# Designing a helical minibinder against a Shewanella integrase SAM domain protein

The target is a Shewanella protein annotated as an integrase domain and SAM domain protein, and our sequence may be just one domain of it.

Target sequence: MSSLLQQFHDEISLRGYSARTRNAYLYAITQLQHYANQPFDNITDEQLTAYFRYLNLERHHSRATLKLQLNGIHFFYEHVLGRDFTVQLSLPKRGFVA

The site is mostly helical, running from the target's N-terminus, across a loop at Gly16 to Ser18, along the helix bearing Arg20 and Tyr27, and over to Arg59 through Leu68. The binder has four helices and 86 residues.

Starting binder: SEEEIAERRLQEASDEFERFLERRPDEALILLQAAMAAAGMGPEEEARAVERAAEASGISEEVLEEANRIDRTLSRRFQEVFRAEQ

This is the structural model for those sequences.
Amino acid sequence: MSSLLQQFHDEISLRGYSARTRNAYLYAITQLQHYANQPFDNITDEQLTAYFRYLNLERHHSRATLKLQLNGIHFFYEHVLGRDFTVQLSLPKRGFVA
Amino acid sequence: SEEEIAERRLQEASDEFERFLERRPDEALILLQAAMAAAGMGPEEEARAVERAAEASGISEEVLEEANRIDRTLSRRFQEVFRAEQ
């Protein structure tokens, strides 16, 4: 387990989040780490978008489960890595215009 | 090695947590939201908030006990991994 995960744990604790929230966030990051198998700083926004598509389309994760993981991953990138990212759980459908 | 054992146990606990999320996504979210709302109030108040949310949402005592056990195990496995890296 990397020192970044320890920093993540400490950052969550500083904000007074519950152990249940911490577990969910750490779970989300460890699953991302296993999927990407590369340093977190090297994971591009495109790869993060592909990860959520993988969770949805291949692992069949519910919308609630995806939202949970997105919240944890977003928190990690903003507060531990100091990096903004944009990930959309669903892409706008192309071609339907009212 | 100690690190390898701790990581394997963490993976097992994470798999159990994932299965709970997939079997009971609405319940898991309700319990998580209650715990988040009690952030900063301490573990006793967090536990009471989760219990109240479970009762209000019709989550059975059996499901709540399962969720609590899974969370305790997951917390313990994370601590073991962090300890093994020192």
């Amino acid at each position: 387990m990397s020192s970044l995960l320890q920093q993540f744990h400490d950052e969550i604790s500083l904000r007074g989040y519950s152990a249940r929230t911490r577990n969910a966030y750490l779970y989300a990051i460890t699953q991302l780490q296993h999927y990407a198998n590369q340093p977190f700083d090297n994971i591009t926004d495109e790869q993060l978008t592909a990860y959520f598509r993988y969770l949805n389309l291949e692992r069949h994760h519910s919308r609630a489960t995806l939202k949970l993981q997105l919240n944890g991953i977003h928190f990690f990138y903003e507060h531990v890595l100091g990096r903004d990212f944009t990930v959309q759980l669903s892409l706008p459908k192309r071609g339907f215009v009212a | 090695s100690e690190e390898e054992i701790a990581e394997r146990r963490l993976q097992e606990a994470s798999d159990e947590f994932e299965r709970f999320l997939e079997r009971r996504p609405d319940e898991a979210l309700i319990l998580l939201q209650a715990a988040m709302a009690a952030a900063g109030m301490g573990p006793e108040e967090e536990a009471r908030a989760v219990e109240r949310a479970a009762e209000a949402s019709g989550i059975s005592e059996e499901v709540l006990e399962e969720a609590n056990r899974i969370d305790r195990t997951l917390s313990r496995r994370f601590q073991e991994v962090f300890r093994a890296e020192q």

Every structure here is a prediction, and every binding outcome is inferred from those structures, with nothing measured. Each mutant is built on the best design so far, the current lead, and compared with it.

## Around the target's Thr21 and Tyr27

We begin with isoleucine in place of binder Met36, which packs against target Thr21. Introducing it leaves predicted affinity essentially unchanged, so the starting design remains the lead. Isoleucine reaches the same threonine, and apparently either hydrophobic shape will do.

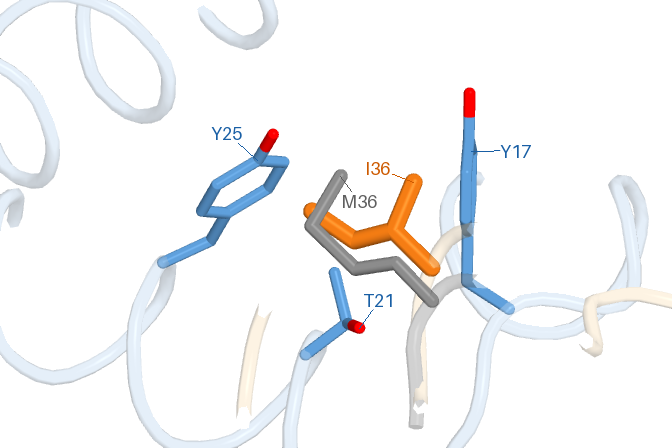
Isoleucine in place of Met36 near target Tyr17, Thr21 and Tyr25, with the old side chain gray, the new one orange and target residues blue. Dashes in these pictures mark polar contacts in a single prediction; some don't hold up in repeat predictions, and the text doesn't count them.

Next come threonine in place of binder Glu18 and isoleucine in place of Ala67. The glutamate lies against target Tyr27, hydrogen-bonds to His61 and forms a salt bridge with Arg59, while the alanine grazes target Arg20. The takeaway is that predicted binding deteriorates sharply. The mutant cannot be placed reliably on the target. I suspect the lost carboxylate, though the pair cannot be separated.

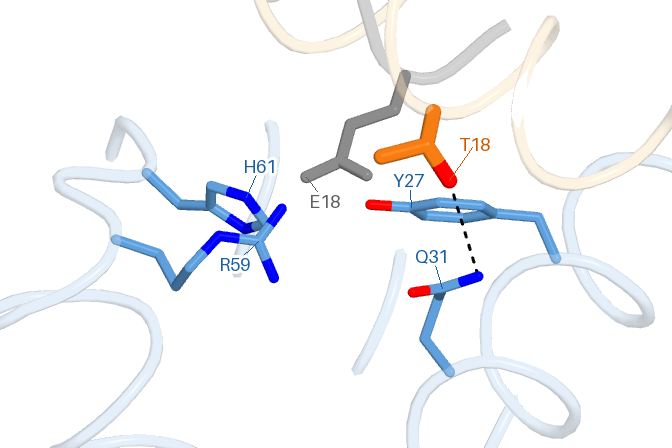
Threonine in place of Glu18, with target Tyr27, Gln31, Arg59 and His61.

Binder Phe17, on helix 1, rests on target Ala24 and Tyr27. In our computational screen, tryptophan in its place is predicted to leave binding about the same, and it is not adopted. The indole keeps both partners, suggesting room for a larger ring but no reward for it.

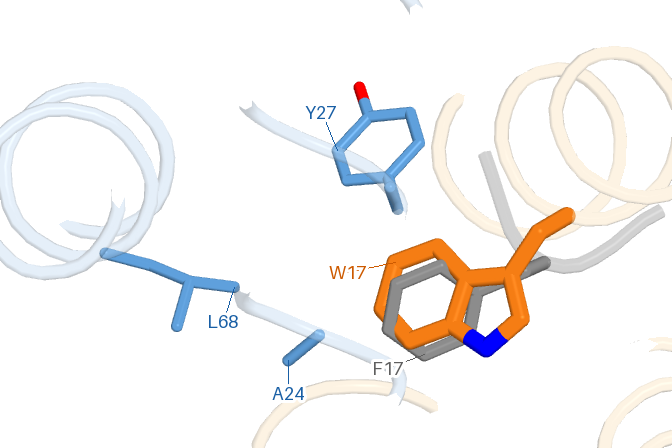
Tryptophan in place of Phe17, with target Ala24, Tyr27 and Leu68.

Now we combine tyrosine in place of binder Glu46, which touches target Ser18, with glutamine in place of Asn68, which hydrogen-bonds to target Arg20. With both, the binder appears in the prediction to underperform the current lead badly. No trustworthy pose emerges. Either replacement might upset the polar surroundings of that arginine.

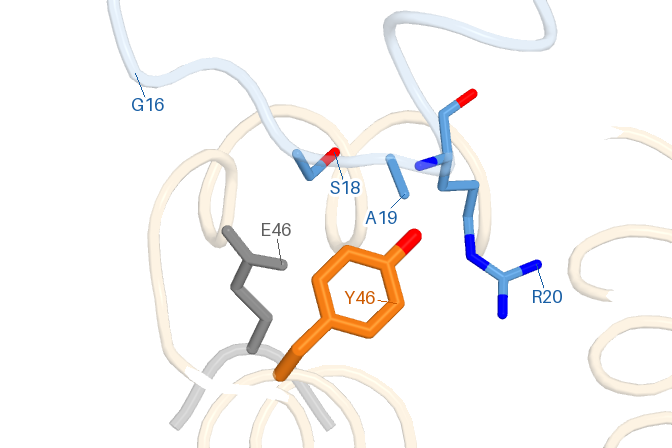
Tyrosine in place of Glu46, laid onto the earlier design's pose, with target Gly16, Ser18, Ala19 and Arg20.

Back over target Ala24 and Tyr27, valine in place of binder Phe17 hurts predicted binding. Valine still touches Tyr27 but no longer reaches Ala24. Since tryptophan is tolerated, the position probably needs enough bulk to span both.

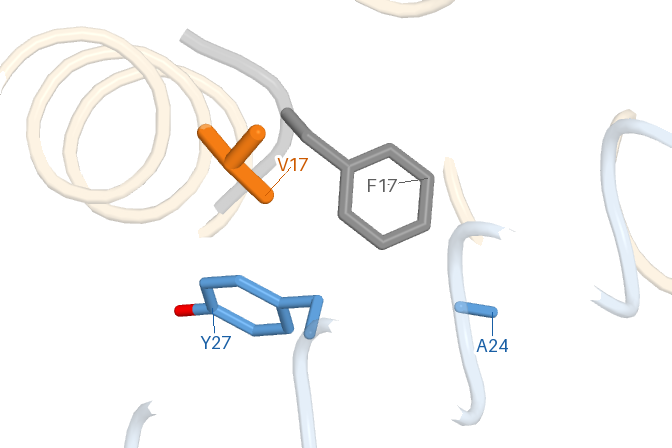
Valine in place of Phe17, with target Ala24 and Tyr27.

## Helix 1 and helix 4

The next mutant has tyrosine in place of binder Glu22, which contacts target His61 and hydrogen-bonds to Thr65, and tryptophan in place of Leu74, which lies on target Asn23. Introducing them greatly decreases predicted affinity. The new tyrosine hydrogen-bonds to His61 but gives up Thr65. The tryptophan extends to target Leu26 and Tyr27, while binder Phe82 loses target Leu5 and Leu26. Crowding of helix 4 or the missing acid could be responsible.

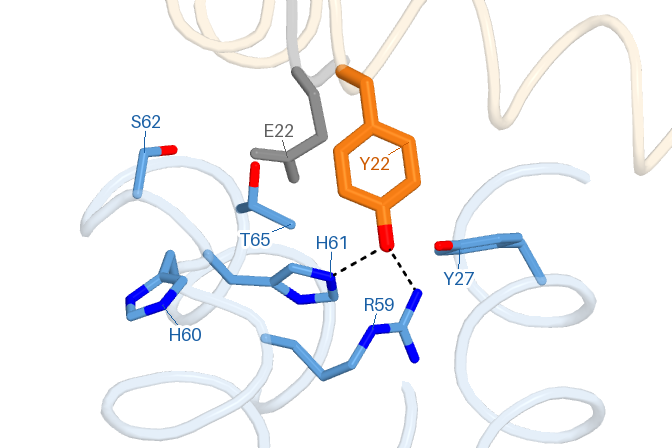
Tyrosine in place of Glu22, with target Tyr27, Arg59, His60, His61, Ser62 and Thr65.

Lysine in place of binder Glu46, beside target Ser18, comes with tyrosine in place of Phe82, which nestles among target Met1, Leu5, Gln6, His9 and Leu26. Here predicted binding deteriorates severely, and the model finds no convincing pose. A positive charge near target Arg20 and a hydroxyl in a partly greasy pocket are both plausible causes.

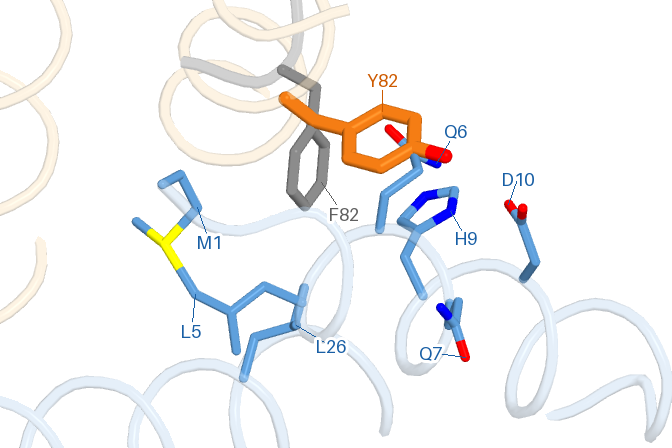
Tyrosine in place of Phe82, laid onto the earlier design's pose, with target Met1, Leu5, Gln6, Gln7, His9, Asp10 and Leu26.

On helix 1 we try arginine in place of Glu7, which hydrogen-bonds to the backbone of target Met1, and alanine in place of Ser14, which touches target Tyr27. The pair is predicted to strengthen binding and becomes the current lead. Arg7 finds no steady partner, Ala14 stays on Tyr27, and binder Gln11 gains a hydrogen bond to target Gln31. Alanine favors helices and suits an aromatic neighbor, which may help, but neither replacement is tested alone.

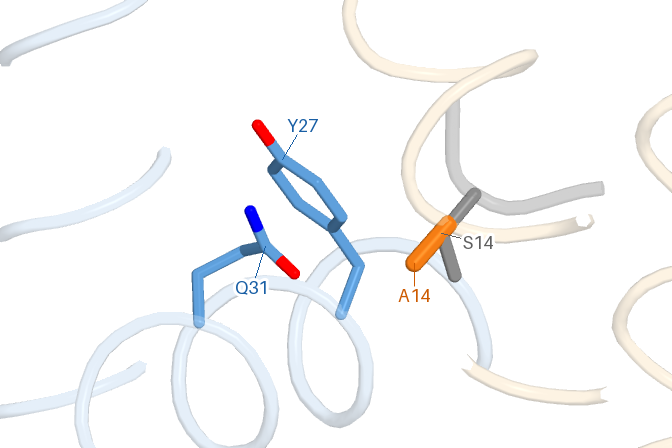
Alanine in place of Ser14, with target Tyr27 and Gln31.

## Near the target's Ser18 and Arg20

Binder Ala35, on helix 2, sits against target Arg20. With aspartate in its place, the binder appears to match the current lead in predicted binding, and the lead stands. The aspartate adds hydrogen bonds to target Ser18 and Thr21, which perhaps only repay the cost of stripping water from a charge.

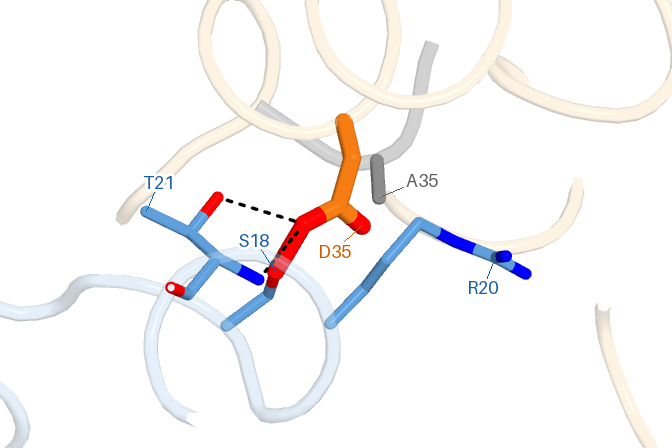
Aspartate in place of Ala35, with target Ser18, Arg20 and Thr21.

Tyrosine in place of binder Glu46 returns, now with tyrosine in place of Leu74. In this lead the glutamate touches target Ser18 and hydrogen-bonds to the Arg20 backbone, and the leucine rests on target Asn23. The double change hurts predicted binding heavily. Both rings keep the packing partners, but the backbone hydrogen bond disappears. Every mutant lacking Glu46 has fared poorly, though always with a second replacement.

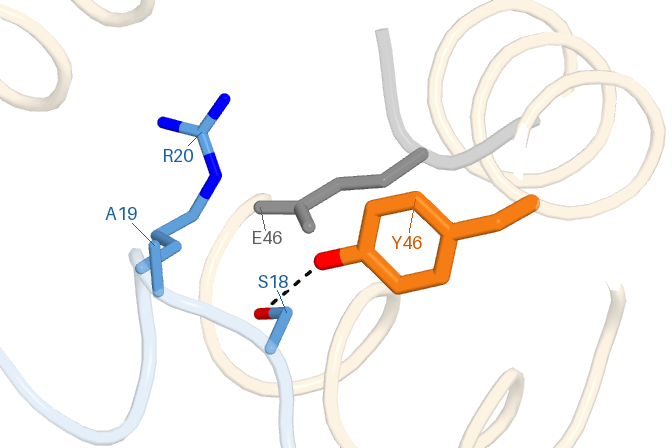
Tyrosine in place of Glu46, with target Ser18, Ala19 and Arg20.

## From the target's Arg59 to its Gly16 loop

Binder Glu18 now packs on target Tyr27, hydrogen-bonds to Gln31 and His61, and pairs with Arg59. Introducing leucine in its place steeply decreases predicted affinity. Leucine lies against Tyr27 and His61 but can make none of the polar bonds. This single replacement argues that the carboxylate matters, consistent with the earlier threonine mutant.

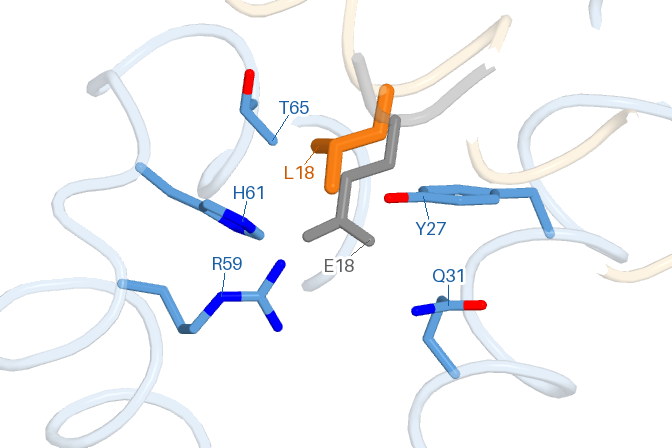
Leucine in place of Glu18, with target Tyr27, Gln31, Arg59, His61 and Thr65.

Binder Arg24 lies in the loop after helix 1, with no steady target contact. With phenylalanine in its place, predicted binding improves greatly, and this becomes the current lead. The ring makes no steady contact either, so any effect is presumably indirect, perhaps through how helix 1 is seated. Binder Gln11 now packs on target His34, Ala14 on Thr30, and Asp15 hydrogen-bonds to Gln31, while binder Gly40 loses its backbone bond to target Gly16.

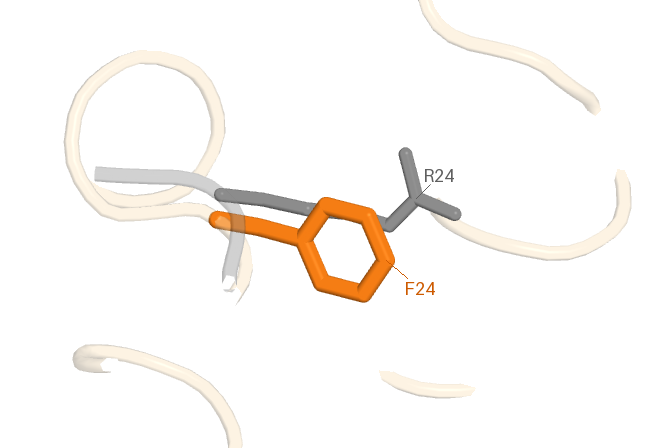
Phenylalanine in place of Arg24, with no target residue close enough to be drawn.

Binder Met36 by now only brushes target Ser18 and Thr21. Proline in its place is predicted to leave binding roughly unchanged, and methionine stays. Proline has no lasting target contact, while neighboring binder Ala35 and Ala37 engage target Ser18 and Tyr17. As with isoleucine, this side chain seems to matter little.

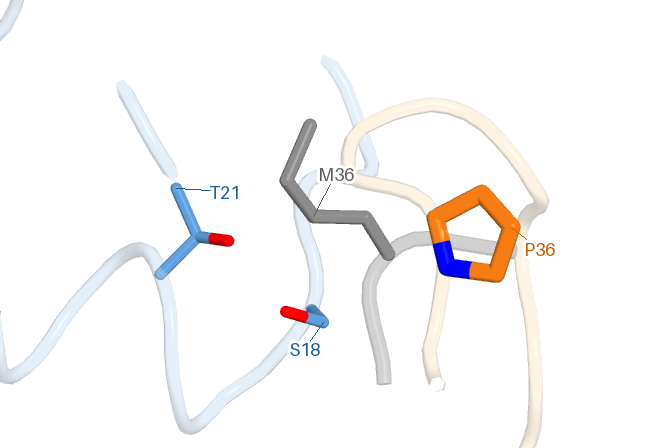
Proline in place of Met36, with target Ser18 and Thr21.

## The edges of the site

Near the binder's C-terminus, Glu85 touches target Ser2. With isoleucine in its place, the binder appears to fall far short of the current lead in predicted binding. Isoleucine merely skims target Ser3, and binder helix 1 loses its hold on target Thr30 and the Gln11 and Asp15 bonds to Gln31. An acid may suit the target's polar N-terminus, though local contacts hardly explain that distant shift.

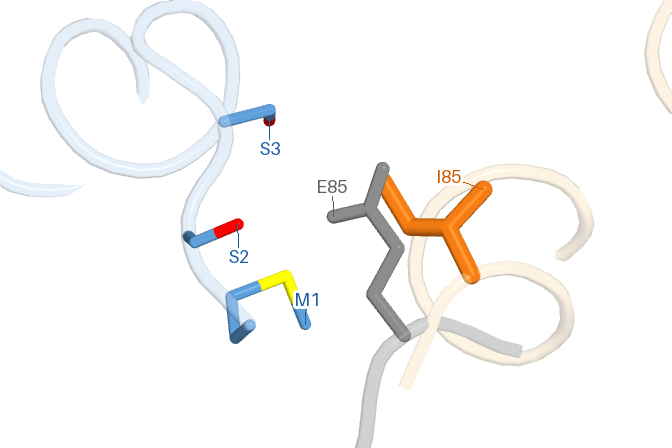
Isoleucine in place of Glu85, with target Met1, Ser2 and Ser3.

Binder Gln11 hydrogen-bonds to target Gln31 and leans on His34. Glutamate in its place hurts predicted binding considerably. The His34 contact survives, but both this residue and binder Asp15 lose their bonds to Gln31. Glutamate lacks the amide's hydrogen donor and adds a negative charge one turn from Asp15, and either could unsettle the network.

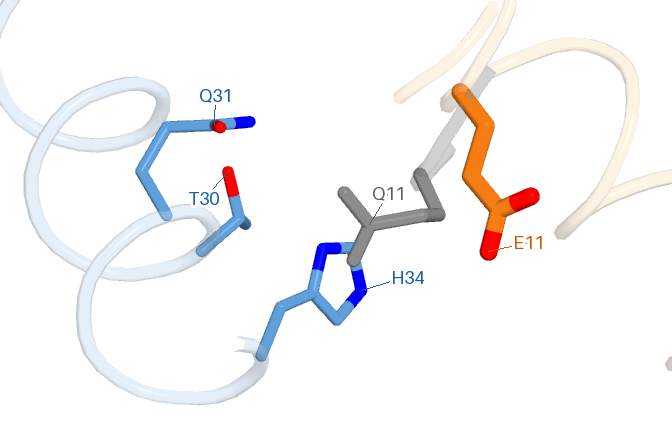
Glutamate in place of Gln11, with target Thr30, Gln31 and His34.

On helix 2, valine in place of Leu29, which packs on target Ala64, joins phenylalanine in place of Ala35, against target Arg20. Introducing both strongly decreases predicted affinity. Valine scarcely reaches Ala64, and although the ring contacts Arg20, binder Leu32 and Val50 no longer do. Lost reach, crowding or both may be at fault.

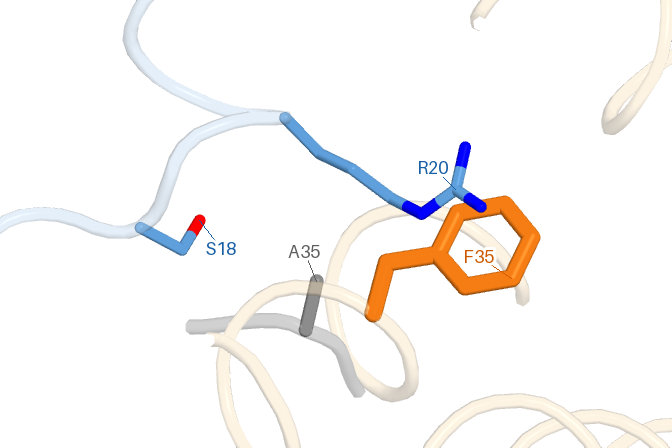
Phenylalanine in place of Ala35, with target Ser18 and Arg20.

On helix 4, phenylalanine in place of Leu74, on target Asn23, accompanies aspartate in place of Glu85, on target Ser2. Predicted binding holds steady, and the lead is retained. The ring extends to target Leu26 and Tyr27, while aspartate touches target Met1, Ser2 and Leu5 and hydrogen-bonds to the Ser2 backbone. So an aromatic residue at 74 can be accommodated, and keeping an acid at 85 may explain the contrast with isoleucine.

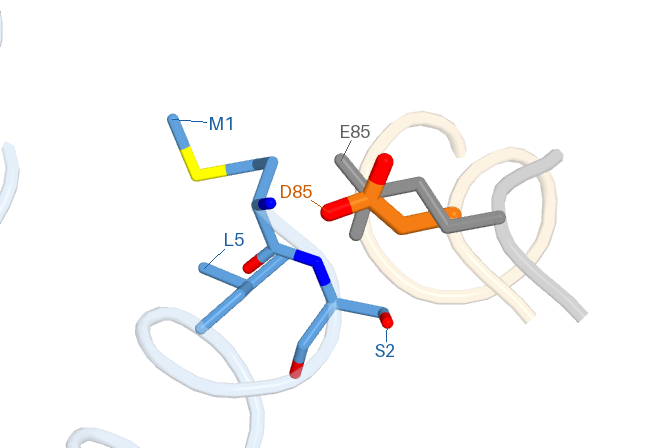
Aspartate in place of Glu85, with target Met1, Ser2 and Leu5.

## What the target wants

The best design carries arginine in place of Glu7, alanine in place of Ser14 and phenylalanine in place of Arg24. It is predicted to bind far better than the start, with a confidently modelled interface.

Final binder: SEEEIARRRLQEAADEFERFLERFPDEALILLQAAMAAAGMGPEEEARAVERAAEASGISEEVLEEANRIDRTLSRRFQEVFRAEQ

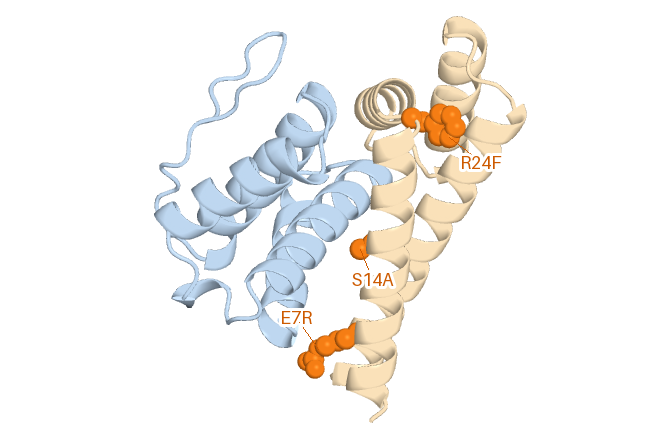
The final complex, with the target pale blue, the binder pale orange and side chains that differ from the start as orange spheres.

The predictions favor a hydrophobic center with well-matched polar edges. On binder helix 1, they favor a large aromatic at 17 over target Ala24 and Tyr27, glutamate at 18 for target Arg59 and Gln31, and glutamine at 11 for Gln31. Beyond it, they favor phenylalanine at 24 and an acid at 85 by the target's N-terminus, while position 36 is permissive.

The evidence is less direct for Arg7 and Ala14, and for keeping binder Glu22 by target His61, Leu29 on Ala64, Glu46 and Asn68 around Arg20, and Phe82 against Leu5 and His9, since these change only in pairs. Binder Leu21, Leu32, Asp71, Ser75 and Phe78 also carry the modelled interface but are untested.

The predictions argue against shrinking 17, putting aliphatic side chains at 18 or 85, or charging 11 negatively, and they suggest caution with bulky rings beside target Arg20.